# Editing a minibinder against a MarR family regulator

An arginine sits among aromatic side chains on the helical surface of this target, a MarR family DNA-binding transcriptional regulator from Paenibacillus. The binder is an 82-residue helical minibinder.

Target sequence: MPRKDFAINPRAYISFSDQIKQFYQDEMSKLAAVELKPSQARMLHFLADFEGLHQREACEIFGVGASTMSEMLTGMEKEGYIWREVNPQNKRMIFIRLTDKGREAAERIRALFDDYCLSFMEHFTADEIREFERLLLKFSRS

Starting design: MRRRRRALIKGIRLAFRLAKLRKEAAGGDDPEMRLIKAFAFEAGEDLMEAAAAEGDEADRYLDLAEYQIEKGEEILERRRRR

The two are predicted to dock like this:
Amino acid sequence: MPRKDFAINPRAYISFSDQIKQFYQDEMSKLAAVELKPSQARMLHFLADFEGLHQREACEIFGVGASTMSEMLTGMEKEGYIWREVNPQNKRMIFIRLTDKGREAAERIRALFDDYCLSFMEHFTADEIREFERLLLKFSRS
Amino acid sequence: MRRRRRALIKGIRLAFRLAKLRKEAAGGDDPEMRLIKAFAFEAGEDLMEAAAAEGDEADRYLDLAEYQIEKGEEILERRRRR
Repeated sequence: MPRKDFAINPRAYISFSDQIKQFYQDEMSKLAAVELKPSQARMLHFLADFEGLHQREACEIFGVGASTMSEMLTGMEKEGYIWREVNPQNKRMIFIRLTDKGREAAERIRALFDDYCLSFMEHFTADEIREFERLLLKFSRS
Repeated sequence: MRRRRRALIKGIRLAFRLAKLRKEAAGGDDPEMRLIKAFAFEAGEDLMEAAAAEGDEADRYLDLAEYQIEKGEEILERRRRR
């Protein structure tokens, strides 16, 4: 097989990975410019699509403890981005809701993020993924 | 050098698993599918954090993304057995 026609060039892929890292670092600097803590920005970005989860579910999804989540949500509520709705039938069920300010912030944050790596991966079949991994492992051993 | 390449390969493997998970969840909006989508969403964010980080911090984000992907895959596996 000619190397110049190789469907996945290992050198090109490593360069692509470095470009994704630079792109992500550039996007994070834009978040700093909008006066939001990175954790708050990630939560707003999440809630834009997943509003209505209760607080315990958010802990599980984010992989953080209850006290860490509660502290973050309290700060966001104080800043006017969210409010918390207690289920009247189960007061331990606390749902996370966006305010209008929160929705506006979440939309601006969404505009700042683009998942190029994951979009790229969605275009491959399982067989193509296995071949890609094989080539990467072959390259990484050198 | 070797650590960076190993972390890179793990990140790519996780990204492929994540893309598959998202594709499997794209066809539904029931509560289990929404939960899979939520785990997949945070896994994507943590993979991006790993790509921007180095050393122990990158490994920590890769572990977190792997956890989130596994949770989504567990829910999907449960559905397929029904």

All structures here are computed, and each outcome comes from comparing modelled interfaces, with nothing measured. Each trial edits the working design, meaning the best one so far.

## Trial 1

In the binder's first helix, Leu8 touches target Ser17, and Phe16 lies against target Met121, Ile129 and Phe132. In its second, Asp46 forms a salt bridge with target Arg42. Is L8E+F16K+D46N predicted to bind more tightly or more loosely than the starting design?

More tightly, and all three edits carry forward. Glu8 now meets target Tyr13, Lys16 meets target Leu137, and Asn46 hydrogen-bonds to target Arg42. Binder Met1 also reaches target Ile14, and the backbone of binder Ala52 hydrogen-bonds to target Gln25. The first helix may settle more favorably, but no single edit can take the credit.

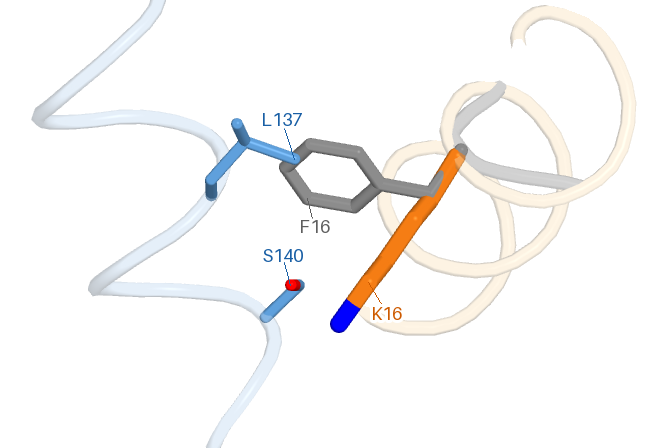
F16K near target Leu137 and Ser140, with the old binder laid onto the new pose, the old side chain gray, the new one orange and target residues blue. Only one of the repeated predictions is pictured each time, with dashes for its possible hydrogen bonds; the text goes by what most predictions agree on, which may be fewer bonds.

## Trial 2

In the second helix, binder Arg34 grazes target Asp49, Phe50 and Glu51, while binder Glu45 forms a salt bridge with target Arg42. Does R34K+E45K bring a gain in affinity?

No, predicted affinity falls sharply, and the edits are dropped. No reliable pose emerges. A lysine at 45 could repel target Arg42, though R34K may contribute.

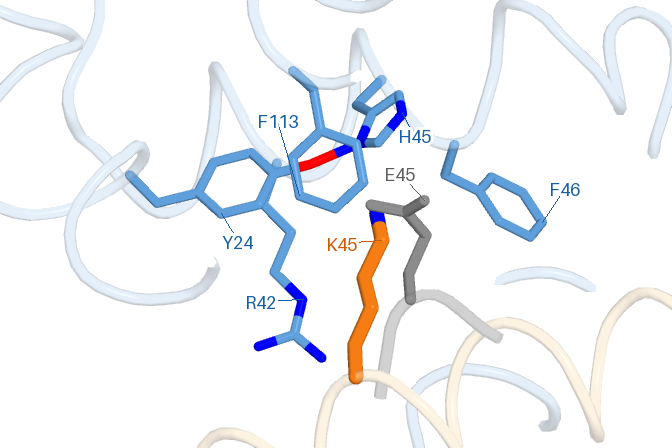
E45K among target Tyr24, Arg42, His45, Phe46 and Phe113.

## Trial 3

Binder Arg13, in the first helix, brushes target Ser140 and Ser142. Binder Phe39, in the second, rests on target Glu60 and Ile61. Is R13Y+F39Y a stronger binder?

No, it is predicted to be much weaker and is set aside. Its placement is uncertain, so contacts cannot show which tyrosine is responsible.

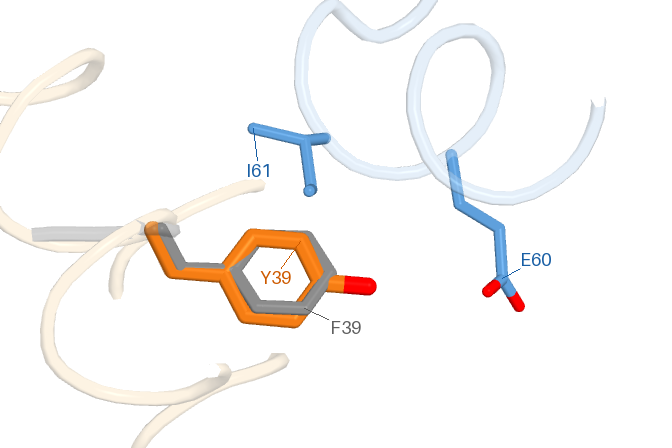
F39Y laid onto the earlier pose, beside target Glu60 and Ile61.

## Trial 4

Binder Glu49, in the second helix, touches and hydrogen-bonds to target Tyr24 and forms a salt bridge with target Arg42. Does E49K tighten or loosen binding?

It loosens predicted binding greatly, so the working design stays. The variant finds no convincing pose. Lysine cannot accept a hydrogen bond as glutamate does, and its positive charge probably sits badly near the target's arginine.

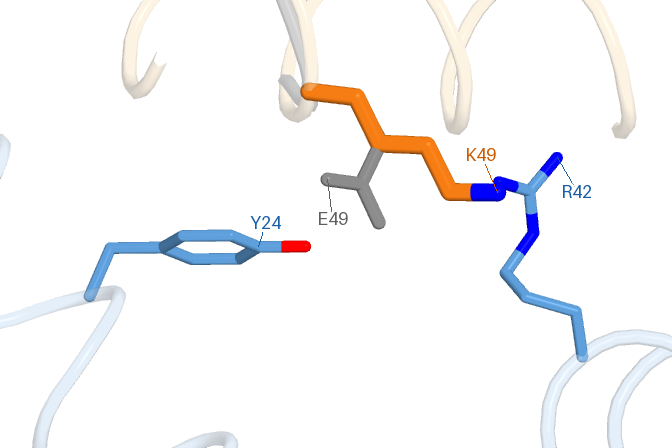
E49K laid onto the earlier pose, beside target Tyr24 and Arg42.

## Trial 5

In the first helix, binder Ile12 lies against target Leu136 and Phe139, while binder Ala15 has no consistent partner. Does I12A+A15L raise affinity?

No, it reduces modelled affinity, and neither edit is kept. The pose shifts, bringing Ala12 to target Pro10 and Leu15 to target Tyr13. Binder Met1, Met48 and Ala52 lose touch with target Ile14, Tyr116 and Tyr24, respectively. Moving bulk one turn along the helix may tilt the binder away from these contacts.

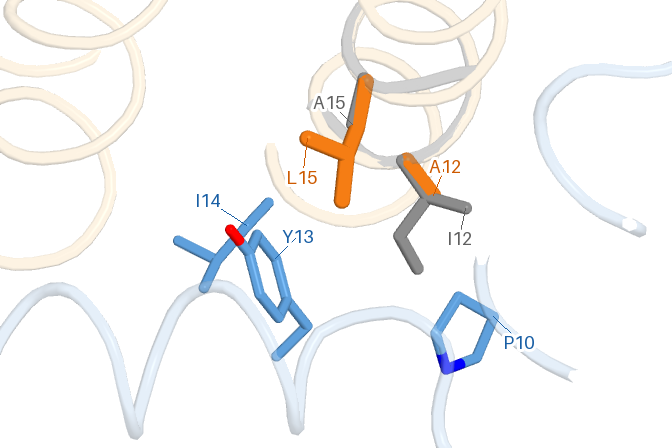
I12A+A15L near target Pro10, Tyr13 and Ile14, with the old binder laid onto the new pose.

## Trial 6

Binder Phe41, in the second helix, nestles against target His45, Phe46 and Phe50. Does F41Q make a stronger binder?

No, the prediction is a far weaker one, and Phe41 stays. There is no dependable pose, but a flexible, polar glutamine is probably a poor substitute for a ring among other rings.

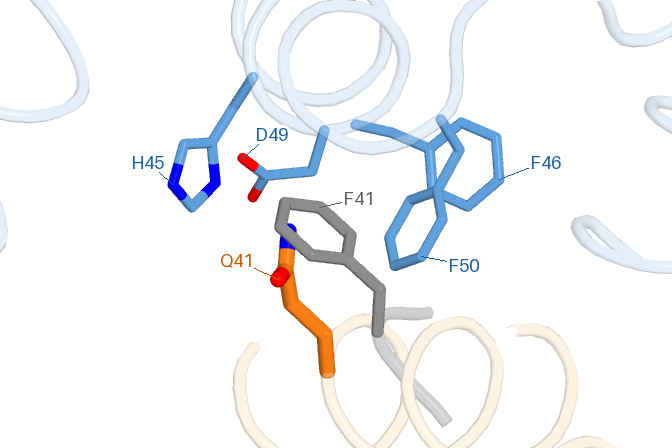
F41Q with target His45, Phe46, Asp49 and Phe50.

## Trial 7

Binder Glu45 pairs with target Arg42, and binder Glu54, in the loop after the second helix, forms a salt bridge with target Lys21. Does E45K+E54D bind more tightly or more loosely than the working design?

Far more loosely in the prediction, with no settled pose, and both edits are discarded. Sharing E45K with trial 2 makes charge repulsion a likelier explanation, although neither trial isolates it.

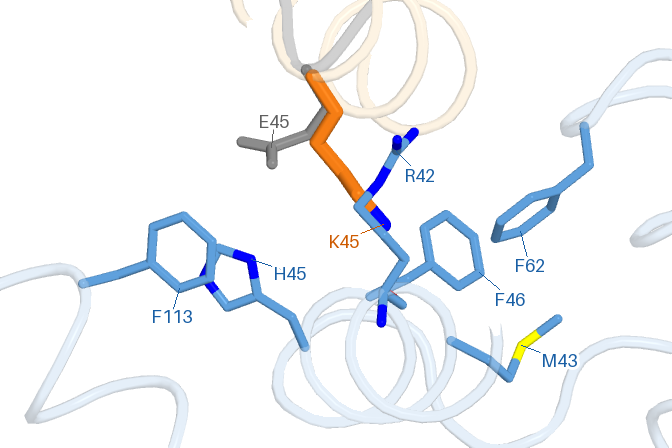
E45K laid onto the earlier pose, near target Arg42, His45, Phe46 and Phe113.

## Trial 8

Binder Phe39 sets its ring against target Glu60 and Ile61. Is F39Y alone a gain-of-affinity edit?

No, computed affinity drops steeply, and Phe39 remains. One added hydroxyl leaves the pose unresolved, perhaps because it lacks room or is buried without a partner. This edit could suffice to explain trial 3.

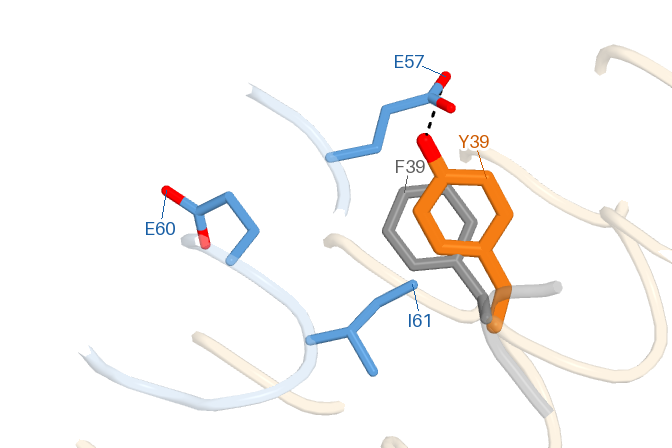
F39Y with target Glu57, Glu60 and Ile61.

## Trial 9

Binder Ala38, in the second helix, contacts target Phe46, Phe50 and Ile61. Is the A38L variant a stronger binder?

No, it is expected to be much weaker and is not kept. No trustworthy pose results. Leucine suits these nonpolar neighbors chemically, so the likely trouble is its size, in a space that fits a methyl group.

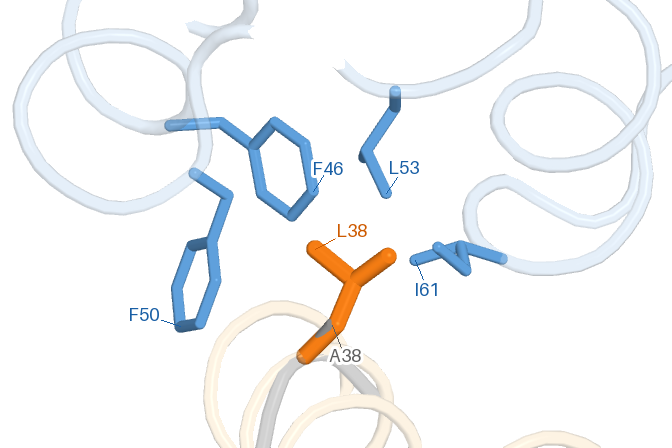
A38L laid onto the earlier pose, among target Phe46, Phe50, Leu53 and Ile61.

## Trial 10

Binder Met1, at the chain's tip, touches target Ile14, and binder Glu8 touches target Tyr13. Binder Glu42, in the second helix, forms a salt bridge with target Arg42 and lies against target Phe46, Ile61 and Phe62. Does M1I+E8P+E42D tighten or loosen binding?

Predicted binding is much looser, so the edits are dropped. Without a reliable pose, the cause stays open. Proline may disrupt the first helix, and the shorter aspartate may fall short of the arginine.

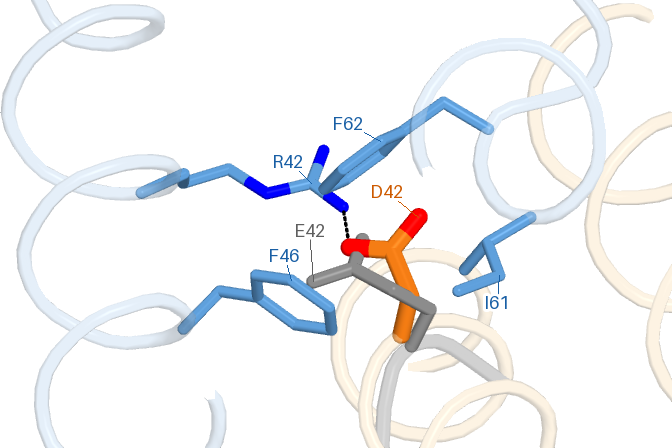
E42D with target Arg42, Phe46, Ile61 and Phe62.

## Trial 11

Binder Lys37, in the second helix, leans on target Phe50. Does K37M improve affinity?

No, it cuts predicted affinity heavily, and Lys37 stays. The pose becomes uncertain. Methionine could also lie against a ring, so that contact does not explain the loss; the lysine's charge may matter.

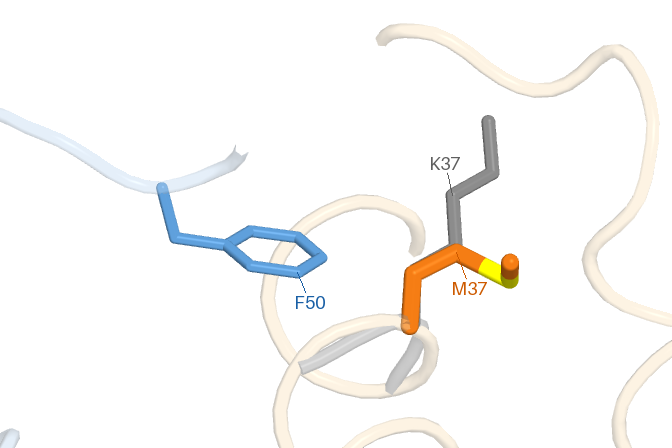
K37M laid onto the earlier pose, beside target Phe50.

## Trial 12

Binder Met48, in the second helix, contacts target Tyr24 and Tyr116, while binder Ala53, in the following loop, skims target Lys21. Is M48I+A53Q a stronger binder?

No, it is modelled as far weaker, lacks a clear pose and is discarded. Isoleucine branches near the backbone and may lack methionine's flexible reach, but A53Q could share the blame.

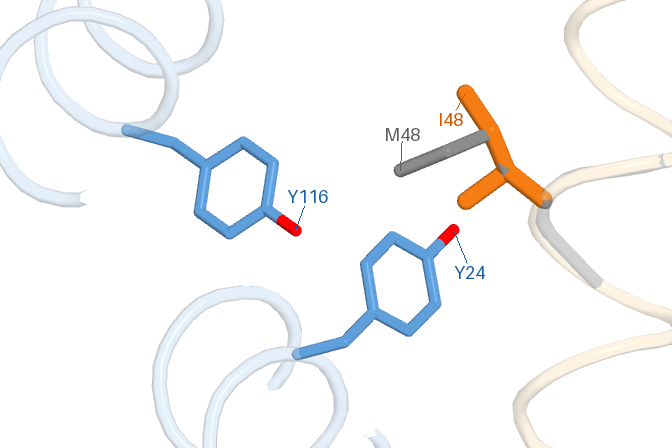
M48I laid onto the earlier pose, with target Tyr24 and Tyr116.

## Trial 13

Binder Leu35, early in the second helix, touches target Ile61, and binder Phe41 meets target His45, Phe46 and Phe50. Does L35H+F41L bind more tightly or more loosely?

Much more loosely, as computed, and the working design stands. The variant cannot be placed reliably. As in trial 6, losing the ring at 41 is a plausible cause, though the more polar histidine may also hurt.

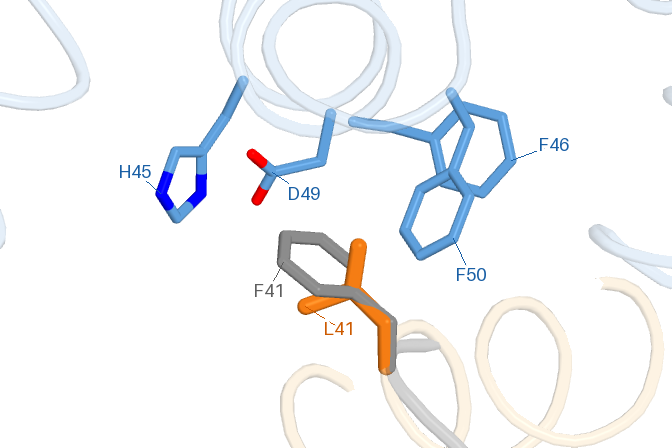
F41L laid onto the earlier pose, with target His45, Phe46, Asp49 and Phe50.

## Trial 14

Binder Glu45 lies along target Arg42 and pairs with its charge. Is E45Q a gain-of-affinity edit?

Yes, predicted affinity improves, and the edit joins the working design. Gln45 still lies against target Arg42, but neither it nor binder Glu49 forms a salt bridge there. Binder Met48 gains target Phe113, and binder Tyr67 settles against target Glu60. Meanwhile, binder Met1 leaves target Ile14, and binder Arg4 nears the like-charged target Lys21. A neutral amide may be easier to bury here than a charge, which also fits both lysine trials at this position.

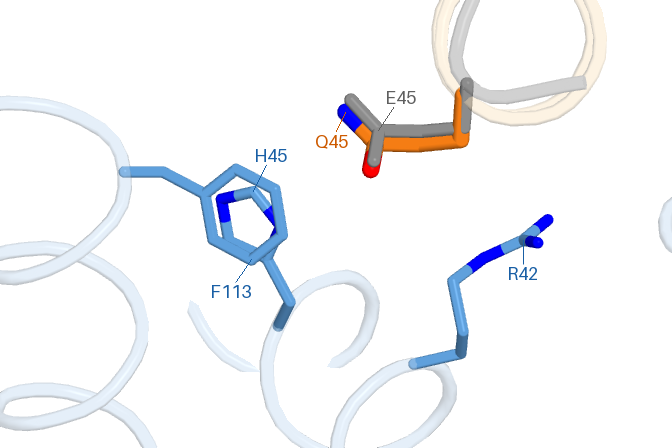
E45Q with target Arg42, His45 and Phe113.

## Trial 15

With Gln45 in the binder, its Ala38 still contacts target Phe46, Phe50 and Ile61. Does A38L make a stronger binder in this setting?

No, it is again predicted to be far weaker, without a credible pose, and Ala38 stays. The repeat supports the inference that leucine is too bulky here.

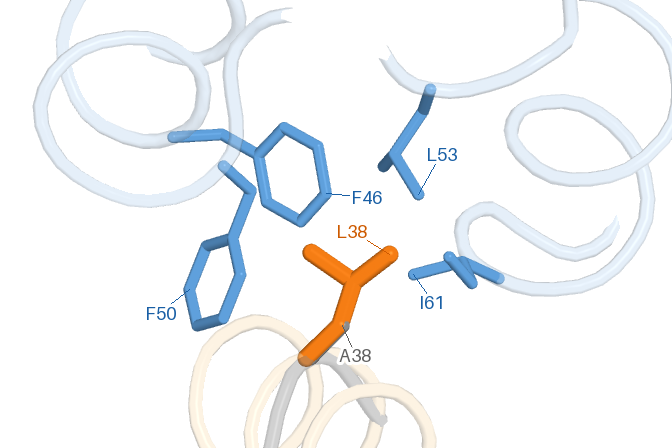
A38L laid onto the earlier pose, beside target Phe46, Phe50, Leu53 and Ile61.

## Trial 16

Binder Leu35 rests on target Ile61, and binder Glu54 now only grazes target Lys21. Does L35I+E54D bind more tightly or more loosely than the working design?

More tightly, by prediction, and both edits are kept. Ile35 meets target Glu57, Asp54 forms a salt bridge with target Lys21, and binder Ile12 gains target Glu133. Either the altered packing or the restored charge pair could explain the gain. Aspartate's acceptance here further implicates E45K in trial 7.

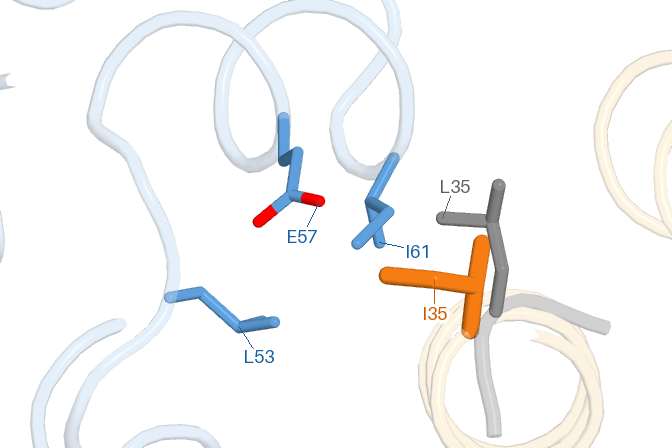
L35I with target Leu53, Glu57 and Ile61.

## What this target wants

The best design comes from trial 16. It carries L8E+F16K+L35I+E45Q+D46N+E54D, has a confidently modelled interface and is predicted to bind far better than the start.

Final design: MRRRRRAEIKGIRLAKRLAKLRKEAAGGDDPEMRIIKAFAFEAGQNLMEAAAADGDEADRYLDLAEYQIEKGEEILERRRRR

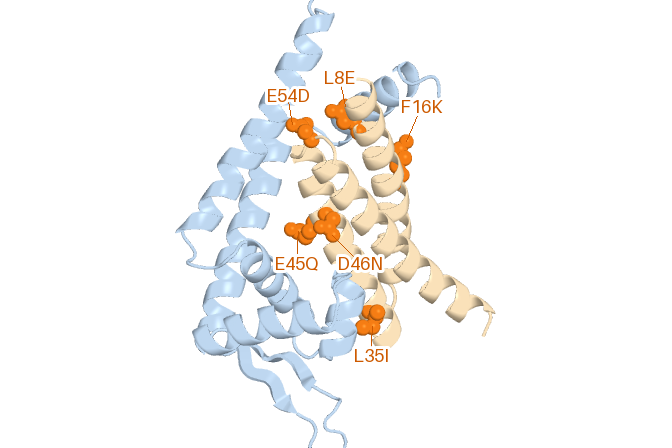
The final complex, with the target pale blue, the binder pale orange and side chains that differ from the start as orange spheres.

The binder's second helix carries most of the interface. Against the patch around target Phe46, Phe50 and Ile61, the predictions favor a small alanine at binder position 38, phenylalanines at 39 and 41, and lysine at 37. Around target Arg42, they favor a salt bridge from binder Glu42, with neutral amides at 45 and 46, though only Gln45 is tested alone. Toward target Tyr24 and Lys21, they favor a flexible nonpolar side chain at binder position 48, a hydrogen-bond acceptor at 49 and a short acid at 54, with the evidence for 48 and 54 coming from combined edits.

The predictions argue against bulk at binder position 38, a hydroxyl at 39, losing the ring at 41, methionine at 37, and positive charge at 49 or, probably, 45. The first helix accepts charged side chains at 8 and 16, but shifting its bulk from 12 to 15 is best avoided.